# Nanobody design against a phage XkdN-like protein

Target, a phage XkdN-like protein from Clostridiaceae: MSKGKKLTLDDFRKKALQREKAKKLFTFIDVDGFGEIRFERPTDNEILRYMNECARAVKVDEKGNVTEQDLSITFEASKELVYVCCPFLQDRELREELDIKDPLDVVSKIFGINGTIEIASQIVEEFEGGKLTEQVVEDVKN

Starting nanobody, numbered sequentially along the chain: EVQLVESGGGVVQPGGSLRLSCVASRIDYGIPAMAWYRQTPGNQRDWLATISYSGIILYADSVKGRFTVSRDNAKNTVYLQMNSLRPEDTALYYCRDSSHDYWGQGTLVTVSS

Modelled complex:
């Protein structure tokens, strides 16, 4: 029983190892018109880059009110996260069949602007459960 | 409105190197993703490389290992370092802002002896 118990180093080490083993390596996200698509866990760098870009897309005043939003920044960061997490989108034959040259354009061609932003938000929720990222995405949508 | 200006083109011998620059103006946040393309007469523009603000870098197979893209976000500038140039690299080189599908006017690279 761990509730109310002070954690020993041995207990902490065991819990840390269990948490590492329990990390989800991939998930399925239901995308309208496609069903469930497989997404792989982003690296810490990839998710932090996405979070930093989403934060950069919004400016606030001294009271915390959003004064400026640049959805193009959010959209581009979303394309990047969705692309790196989805091997299906990285397929060269798919890109060629769609007559798309730049690989990142495949994401928006298939999912559109809003779909891409929503999928990126779901990726973060599935792998990190990040309330900060959800708050930044909600502020941009508002 | 974003304006894109390419520079650095010129005439170079086979095996030589050139560094292209693309400067973006009228942008407060920096460009999220920039790409390099090239075009020969009678053909569609070919994608070469993409570099995002966050650091994703993608290359076409035809230039991987010879071309390197980089960016300086403080200057809103993207670079294309082209090494080991070949006559088939002769083309008009463009940069593109993928957020707004804006293109520069291009800079000409000629690889000939």

All structures and binding outcomes here were predicted computationally, and none was measured.

## CDR2, CDR3 and the acidic surface

The first design carried S52R/S99R. Binder S52 (CDR2) had hydrogen-bonded to target E80, and binder S99 (CDR3) to target E76. Following these mutations, predicted binding was greatly reduced, and no reliable complex emerged. Despite their complementary charge, the arginines may have been too long for sites that held serine.

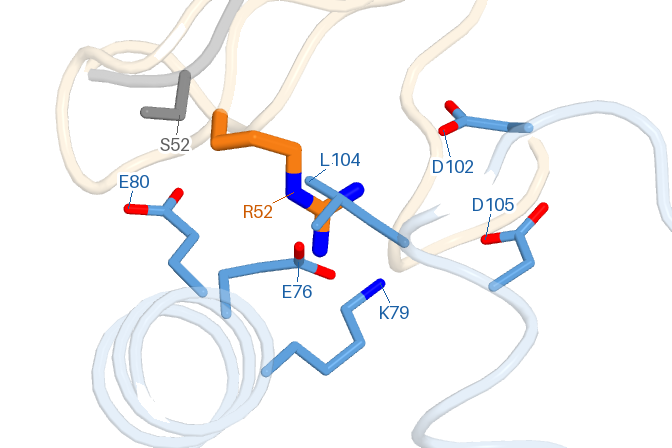
S52R overlaid on the earlier pose near target E76 and E80, with the old side chain gray, the new one orange and target residues blue. Throughout, dashed lines are the polar contacts of just the one model drawn; only those that persist from model to model count as bonds in the text.

L58W/R96T changed binder L58, which lay against target Y83, P103 and L104, and binder R96, which formed a salt bridge with target D105. With this pair, the nanobody was expected to bind about as tightly, so the starting sequence remained the working design. Tryptophan covered the same patch. Threonine lost the salt bridge, but binder H100 gained a hydrogen bond to target D105, possibly compensating.

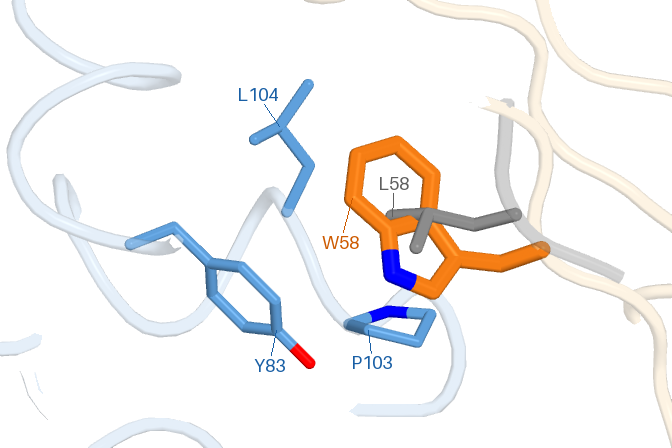
L58W beside target Y83, P103 and L104.

L58V/S99H replaced the same leucine and the serine bonded to target E76. Due to these mutations, the modelled interaction was severely undermined, leaving the binder's placement uncertain. Valine may have fallen short of the hydrophobic patch, or histidine may have crowded the serine's site.

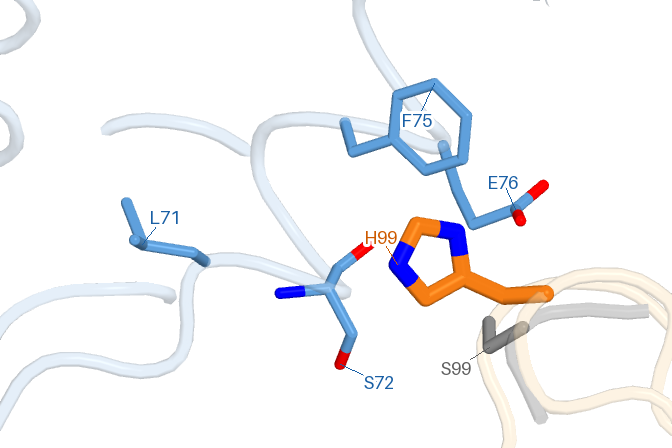
S99H overlaid on the earlier pose near target S72, F75 and E76.

Next came S54G/I56L/S98K. Binder S54 had hydrogen-bonded to target R49 and E80, binder I56 rested on that glutamate, and binder S98 only grazed target E76, K79 and D105. The prediction: a better binder, which became the working design.

The lysine formed salt bridges with target E76, D102 and D105, despite the nearby target K79, while binder R96 lost its own bridge. The leucine lay against target E80, V84 and L104, and the glycine backbone bonded to target R49 and E53. A positive charge amid the acidic residues plausibly helped, although no mutation was tested alone.

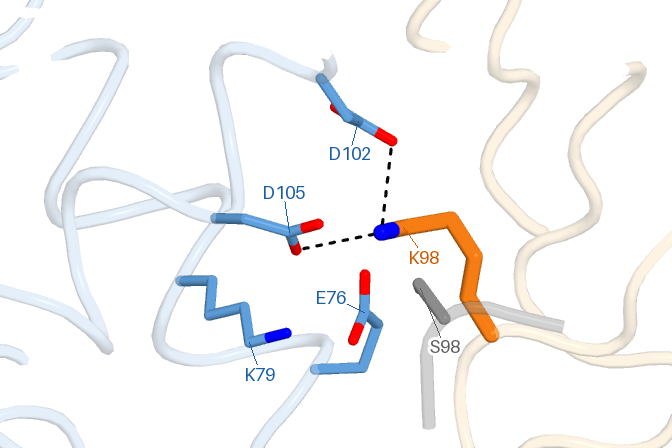
S98K among target E76, K79, D102 and D105.

Y53R/S99F altered binder Y53, which contacted target E53 and R56, and binder S99, now against target S72 and bonded to it through the backbone. Following this change, computed binding fell sharply, with no dependable binding geometry. Bulk at binder position 99 was again a suspect, though the arginine's effect could not be separated.

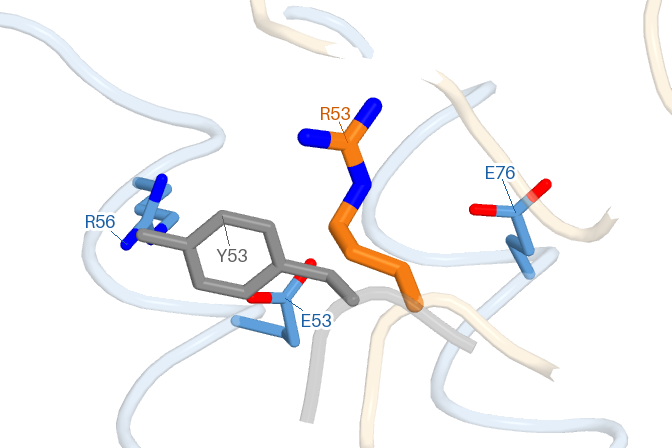
Y53R with target E53, R56 and E76.

## CDR1 alongside the other loops

G30K/S99H replaced a CDR1 glycine that skimmed target R56 and the serine against target S72. With these mutations, the nanobody was expected to bind far less tightly. Histidine hydrogen-bonded to target S72, but the new lysine found no lasting partner and the binder shifted. Binder K98 lost its salt bridge to target E76, and binder H100 its hydrogen bond to target D70. Either larger residue could have caused the shift.

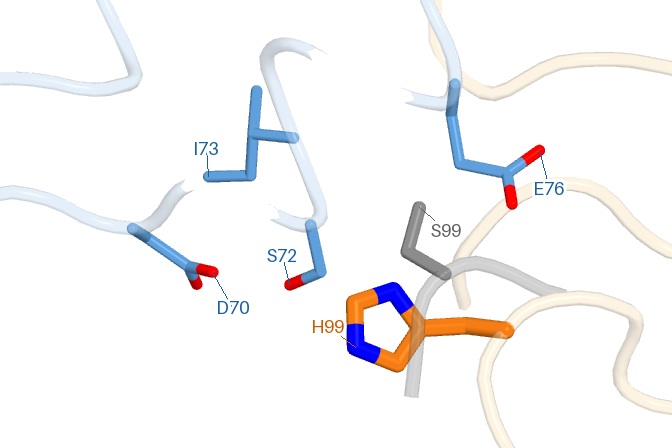
S99H near target D70, S72, I73 and E76.

G30I/H100Y changed the same glycine and binder H100, which bonded to target D70 and touched target I73. Due to this pair, the predicted interaction was badly undermined. Tyrosine kept the hydrogen bond and leaned on target S72, while isoleucine hardly reached target R56. These contacts did not explain the loss.

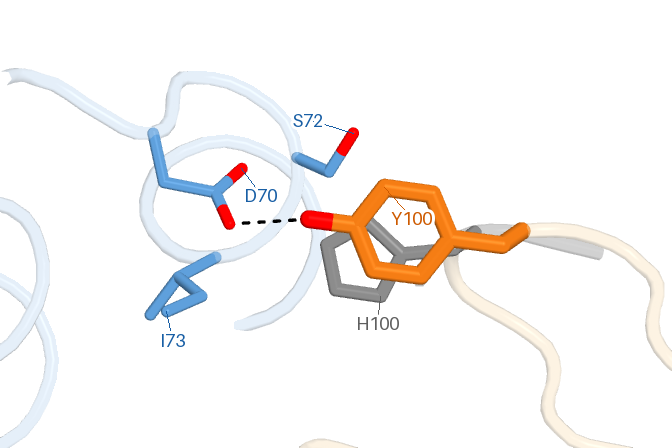
H100Y beside target D70, S72 and I73.

In I31F/L56V/L58T, binder I31 had only brushed target R56, while the leucines had covered target E80, V84, P103 and L104. The computed result: a much worse binder, without a trustworthy complex. Shorter, beta-branched side chains may have left the hydrophobic surface poorly covered, or phenylalanine may have disturbed CDR1.

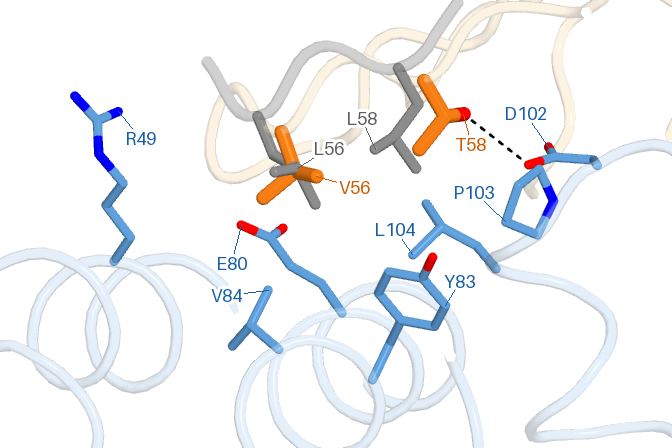
L56V/L58T with target E80, Y83, V84, P103 and L104.

Y29W/L58E replaced binder Y29, which touched target I73 and made a backbone hydrogen bond to target R56, and the leucine on target P103 and L104. Following these mutations, predicted binding was greatly reduced. Tryptophan kept the bond and spread across target R56 to K59, E68 to D70 and I73. Glutamate touched only target P103, and binder K98 lost its bridge to target E76. A negative charge on a hydrophobic patch flanked by aspartates seemed the likelier problem.

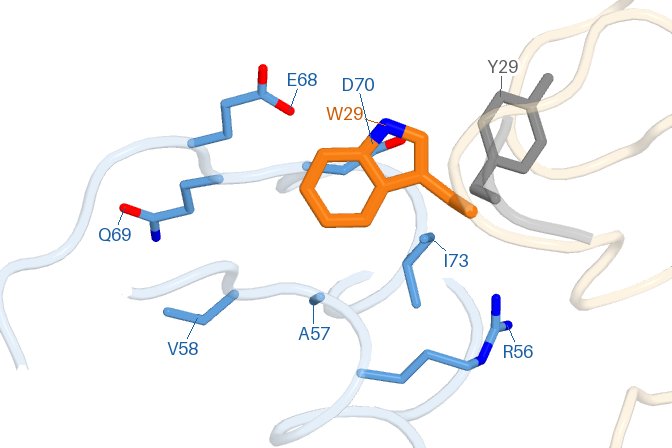
Y29W with target R56, A57, V58, E68, Q69, D70 and I73.

## CDR2 and the surface from target R49 to D105

S52Y/G55L/R96H changed residues with only glancing contacts: the serine with target E53 and E80, the glycine with target R49, and the arginine with target D105. With this set, the nanobody was expected to bind much less tightly, and it could not be placed reliably. The small CDR2 residues may have occupied spaces too tight for tyrosine or leucine.

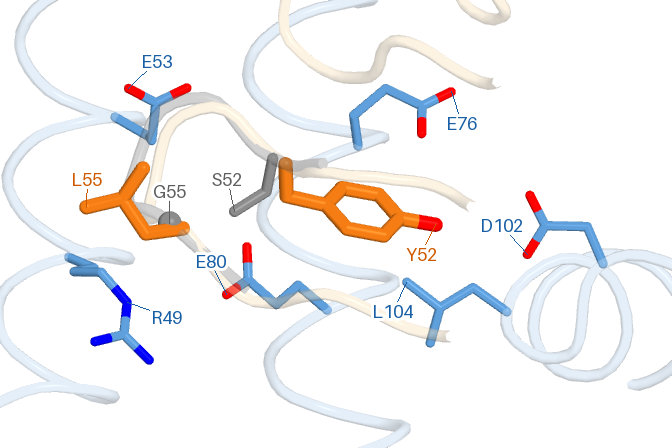
S52Y/G55L near target R49, E53, E76 and E80.

L58S/H100V replaced the leucine on target P103 and L104 and the histidine bonded to target D70. Due to these mutations, the modelled interaction was greatly weakened, and no convincing complex formed. Serine was probably too small and polar for the patch, and valine's side chain could not supply the hydrogen bond.

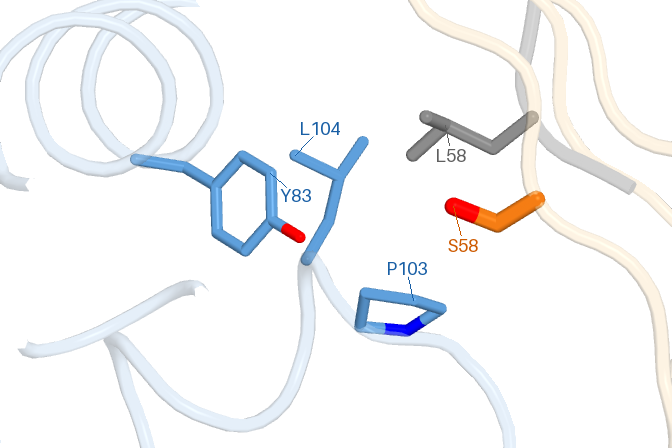
L58S beside target Y83, P103 and L104.

S52A/L58P changed the serine near target E53 and E80, along with the same leucine. The prediction: a worse binder. Alanine settled against target E80, but proline reached only target P103, and binder K98 lost its bridge to target E76. Reduced hydrophobic coverage or backbone strain from proline may have outweighed some new CDR1 contacts.

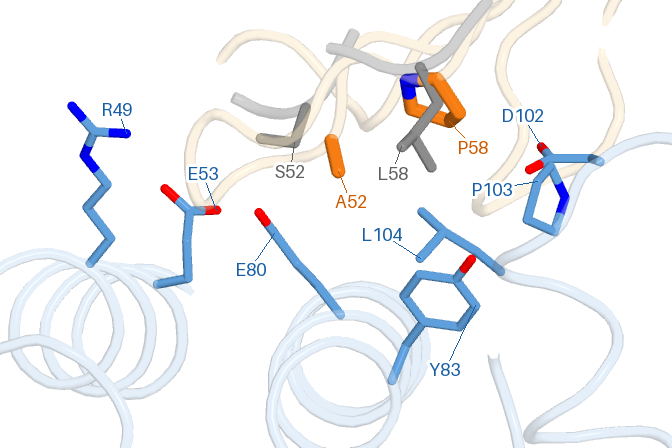
S52A/L58P near target E53, E80, P103 and L104.

In P32L/L58F, binder P32 of CDR1 had no persistent contact in the working design, and binder L58 lay on target P103 and L104. Following these mutations, predicted binding was enhanced, and this became the working design.

The new leucine reached target E53 and I73, and phenylalanine covered target Y83 as well as P103 and L104. Binder L56 lost its contact with target L104, and binder K98 its bridge to target E76. Added nonpolar contact at either mutated site may have more than compensated.

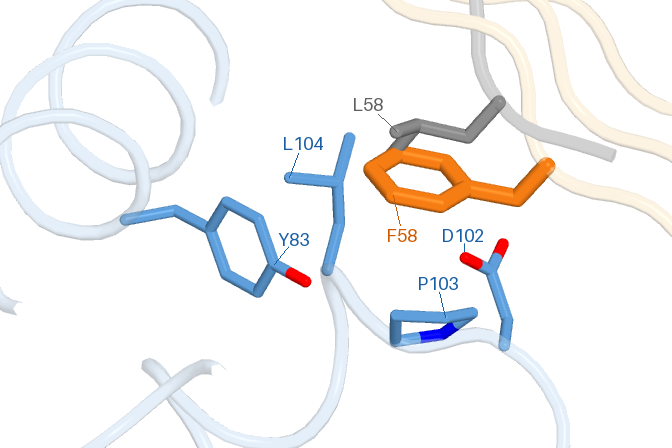
L58F with target Y83, D102, P103 and L104.

T50K/G54K replaced binder T50, hydrogen-bonded to target D102, and binder G54, whose backbone now bonded to target E80. With both lysines, the nanobody was expected to bind far less tightly, and its position was uncertain. Although acidic partners were close, these sites may have lacked room for long side chains.

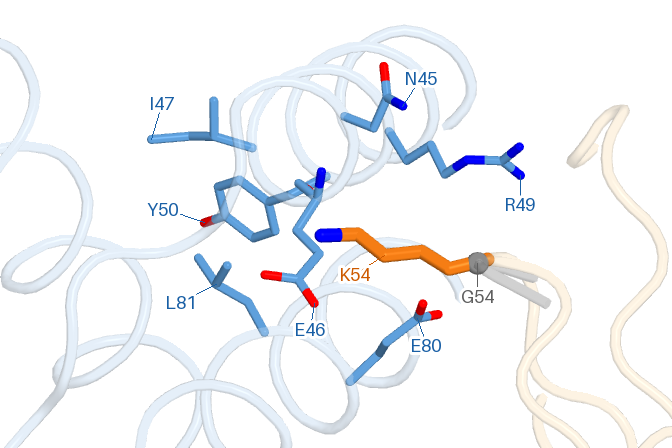
G54K overlaid on the earlier pose near target E46, R49, Y50 and E80.

G55L/K98E altered the glycine that grazed target R49 and the lysine bridging target D102 and D105. Due to this pair, the computed interaction was severely undermined, with no credible binding arrangement. Glutamate would probably repel both aspartates, though losing the glycine may also have distorted CDR2.

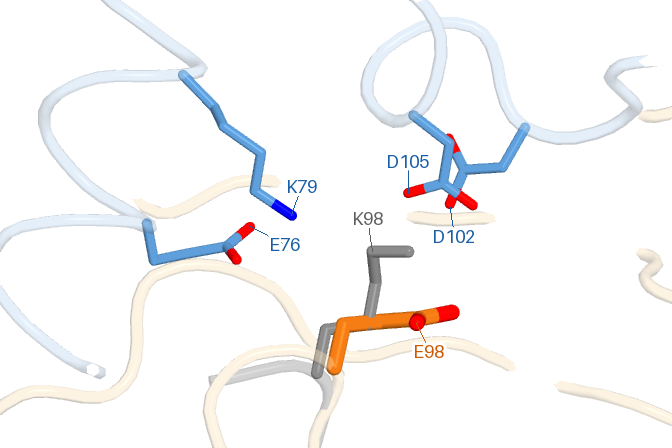
K98E overlaid on the earlier pose among target E76, K79, D102 and D105.

Y29W/Y53R changed binder Y29, which touched target I73, and binder Y53, which lay against target R49, E53 and R56. The modelled outcome: a better binder, carried forward as the working design.

Tryptophan made a backbone hydrogen bond to target R56 and covered target K59, E68, Q69, D70 and I73. Arginine formed a salt bridge with target E53, despite lying against the positively charged target R56. The broader ring, the charge pair or both may have helped. Each mutation had appeared in a much poorer design, which suggested that their partners there, L58E and S99F, were the trouble, although the surrounding sequence had also changed.

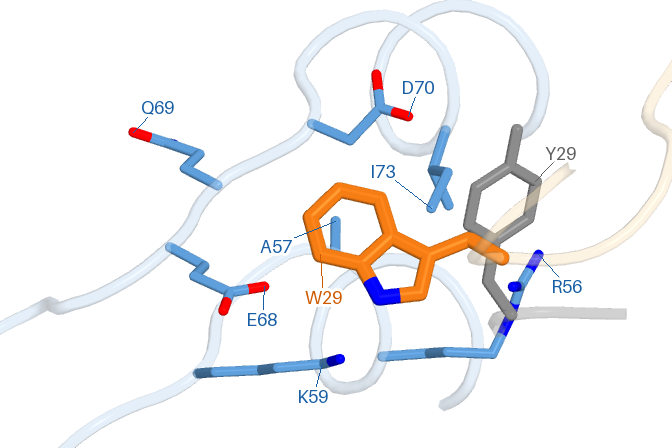
Y29W with target R56, K59, E68, Q69, D70 and I73.

## The whole interface

The best design combined Y29W/P32L/Y53R/S54G/I56L/L58F/S98K. It was predicted to bind far better than the starting nanobody, with a confidently modelled interface.

Its sequence: EVQLVESGGGVVQPGGSLRLSCVASRIDWGILAMAWYRQTPGNQRDWLATISRGGLIFYADSVKGRFTVSRDNAKNTVYLQMNSLRPEDTALYYCRDKSHDYWGQGTLVTVSS

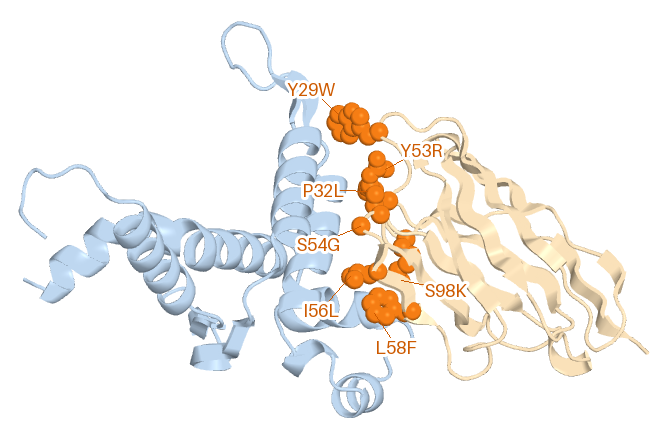
The final complex, with the target pale blue, the binder pale orange and the side chains that differ from the start as orange spheres.

The predictions favored aromatic side chains on two patches: binder W29 across target K59, E68 to D70 and I73, and binder F58 on target Y83, P103 and L104. Leucines at binder positions 32 and 56 added contact around target I73 and V84, respectively. Positive charge was favored at particular sites, with binder K98 bridging target D102 and D105 and binder R53 pairing with target E53. All these mutations arrived in groups, so their individual contributions remained inferences.

Small residues supplied hydrogen bonds: binder T50 to target D102, binder S52 to target E80, binder S99 to target E76, and the backbone of binder G54 to target R49 and E80. In the unchanged framework, binder W47 lay on target K101 to P103, and binder D61 formed a salt bridge with target R92.

The predictions disfavored designs with larger side chains at binder positions 30, 50, 52, 54, 55 or 99, even positively charged ones beside acidic target residues. They also disfavored designs that put a short or acidic residue or proline at binder position 58, reversed the charge of binder K98, or replaced binder H100.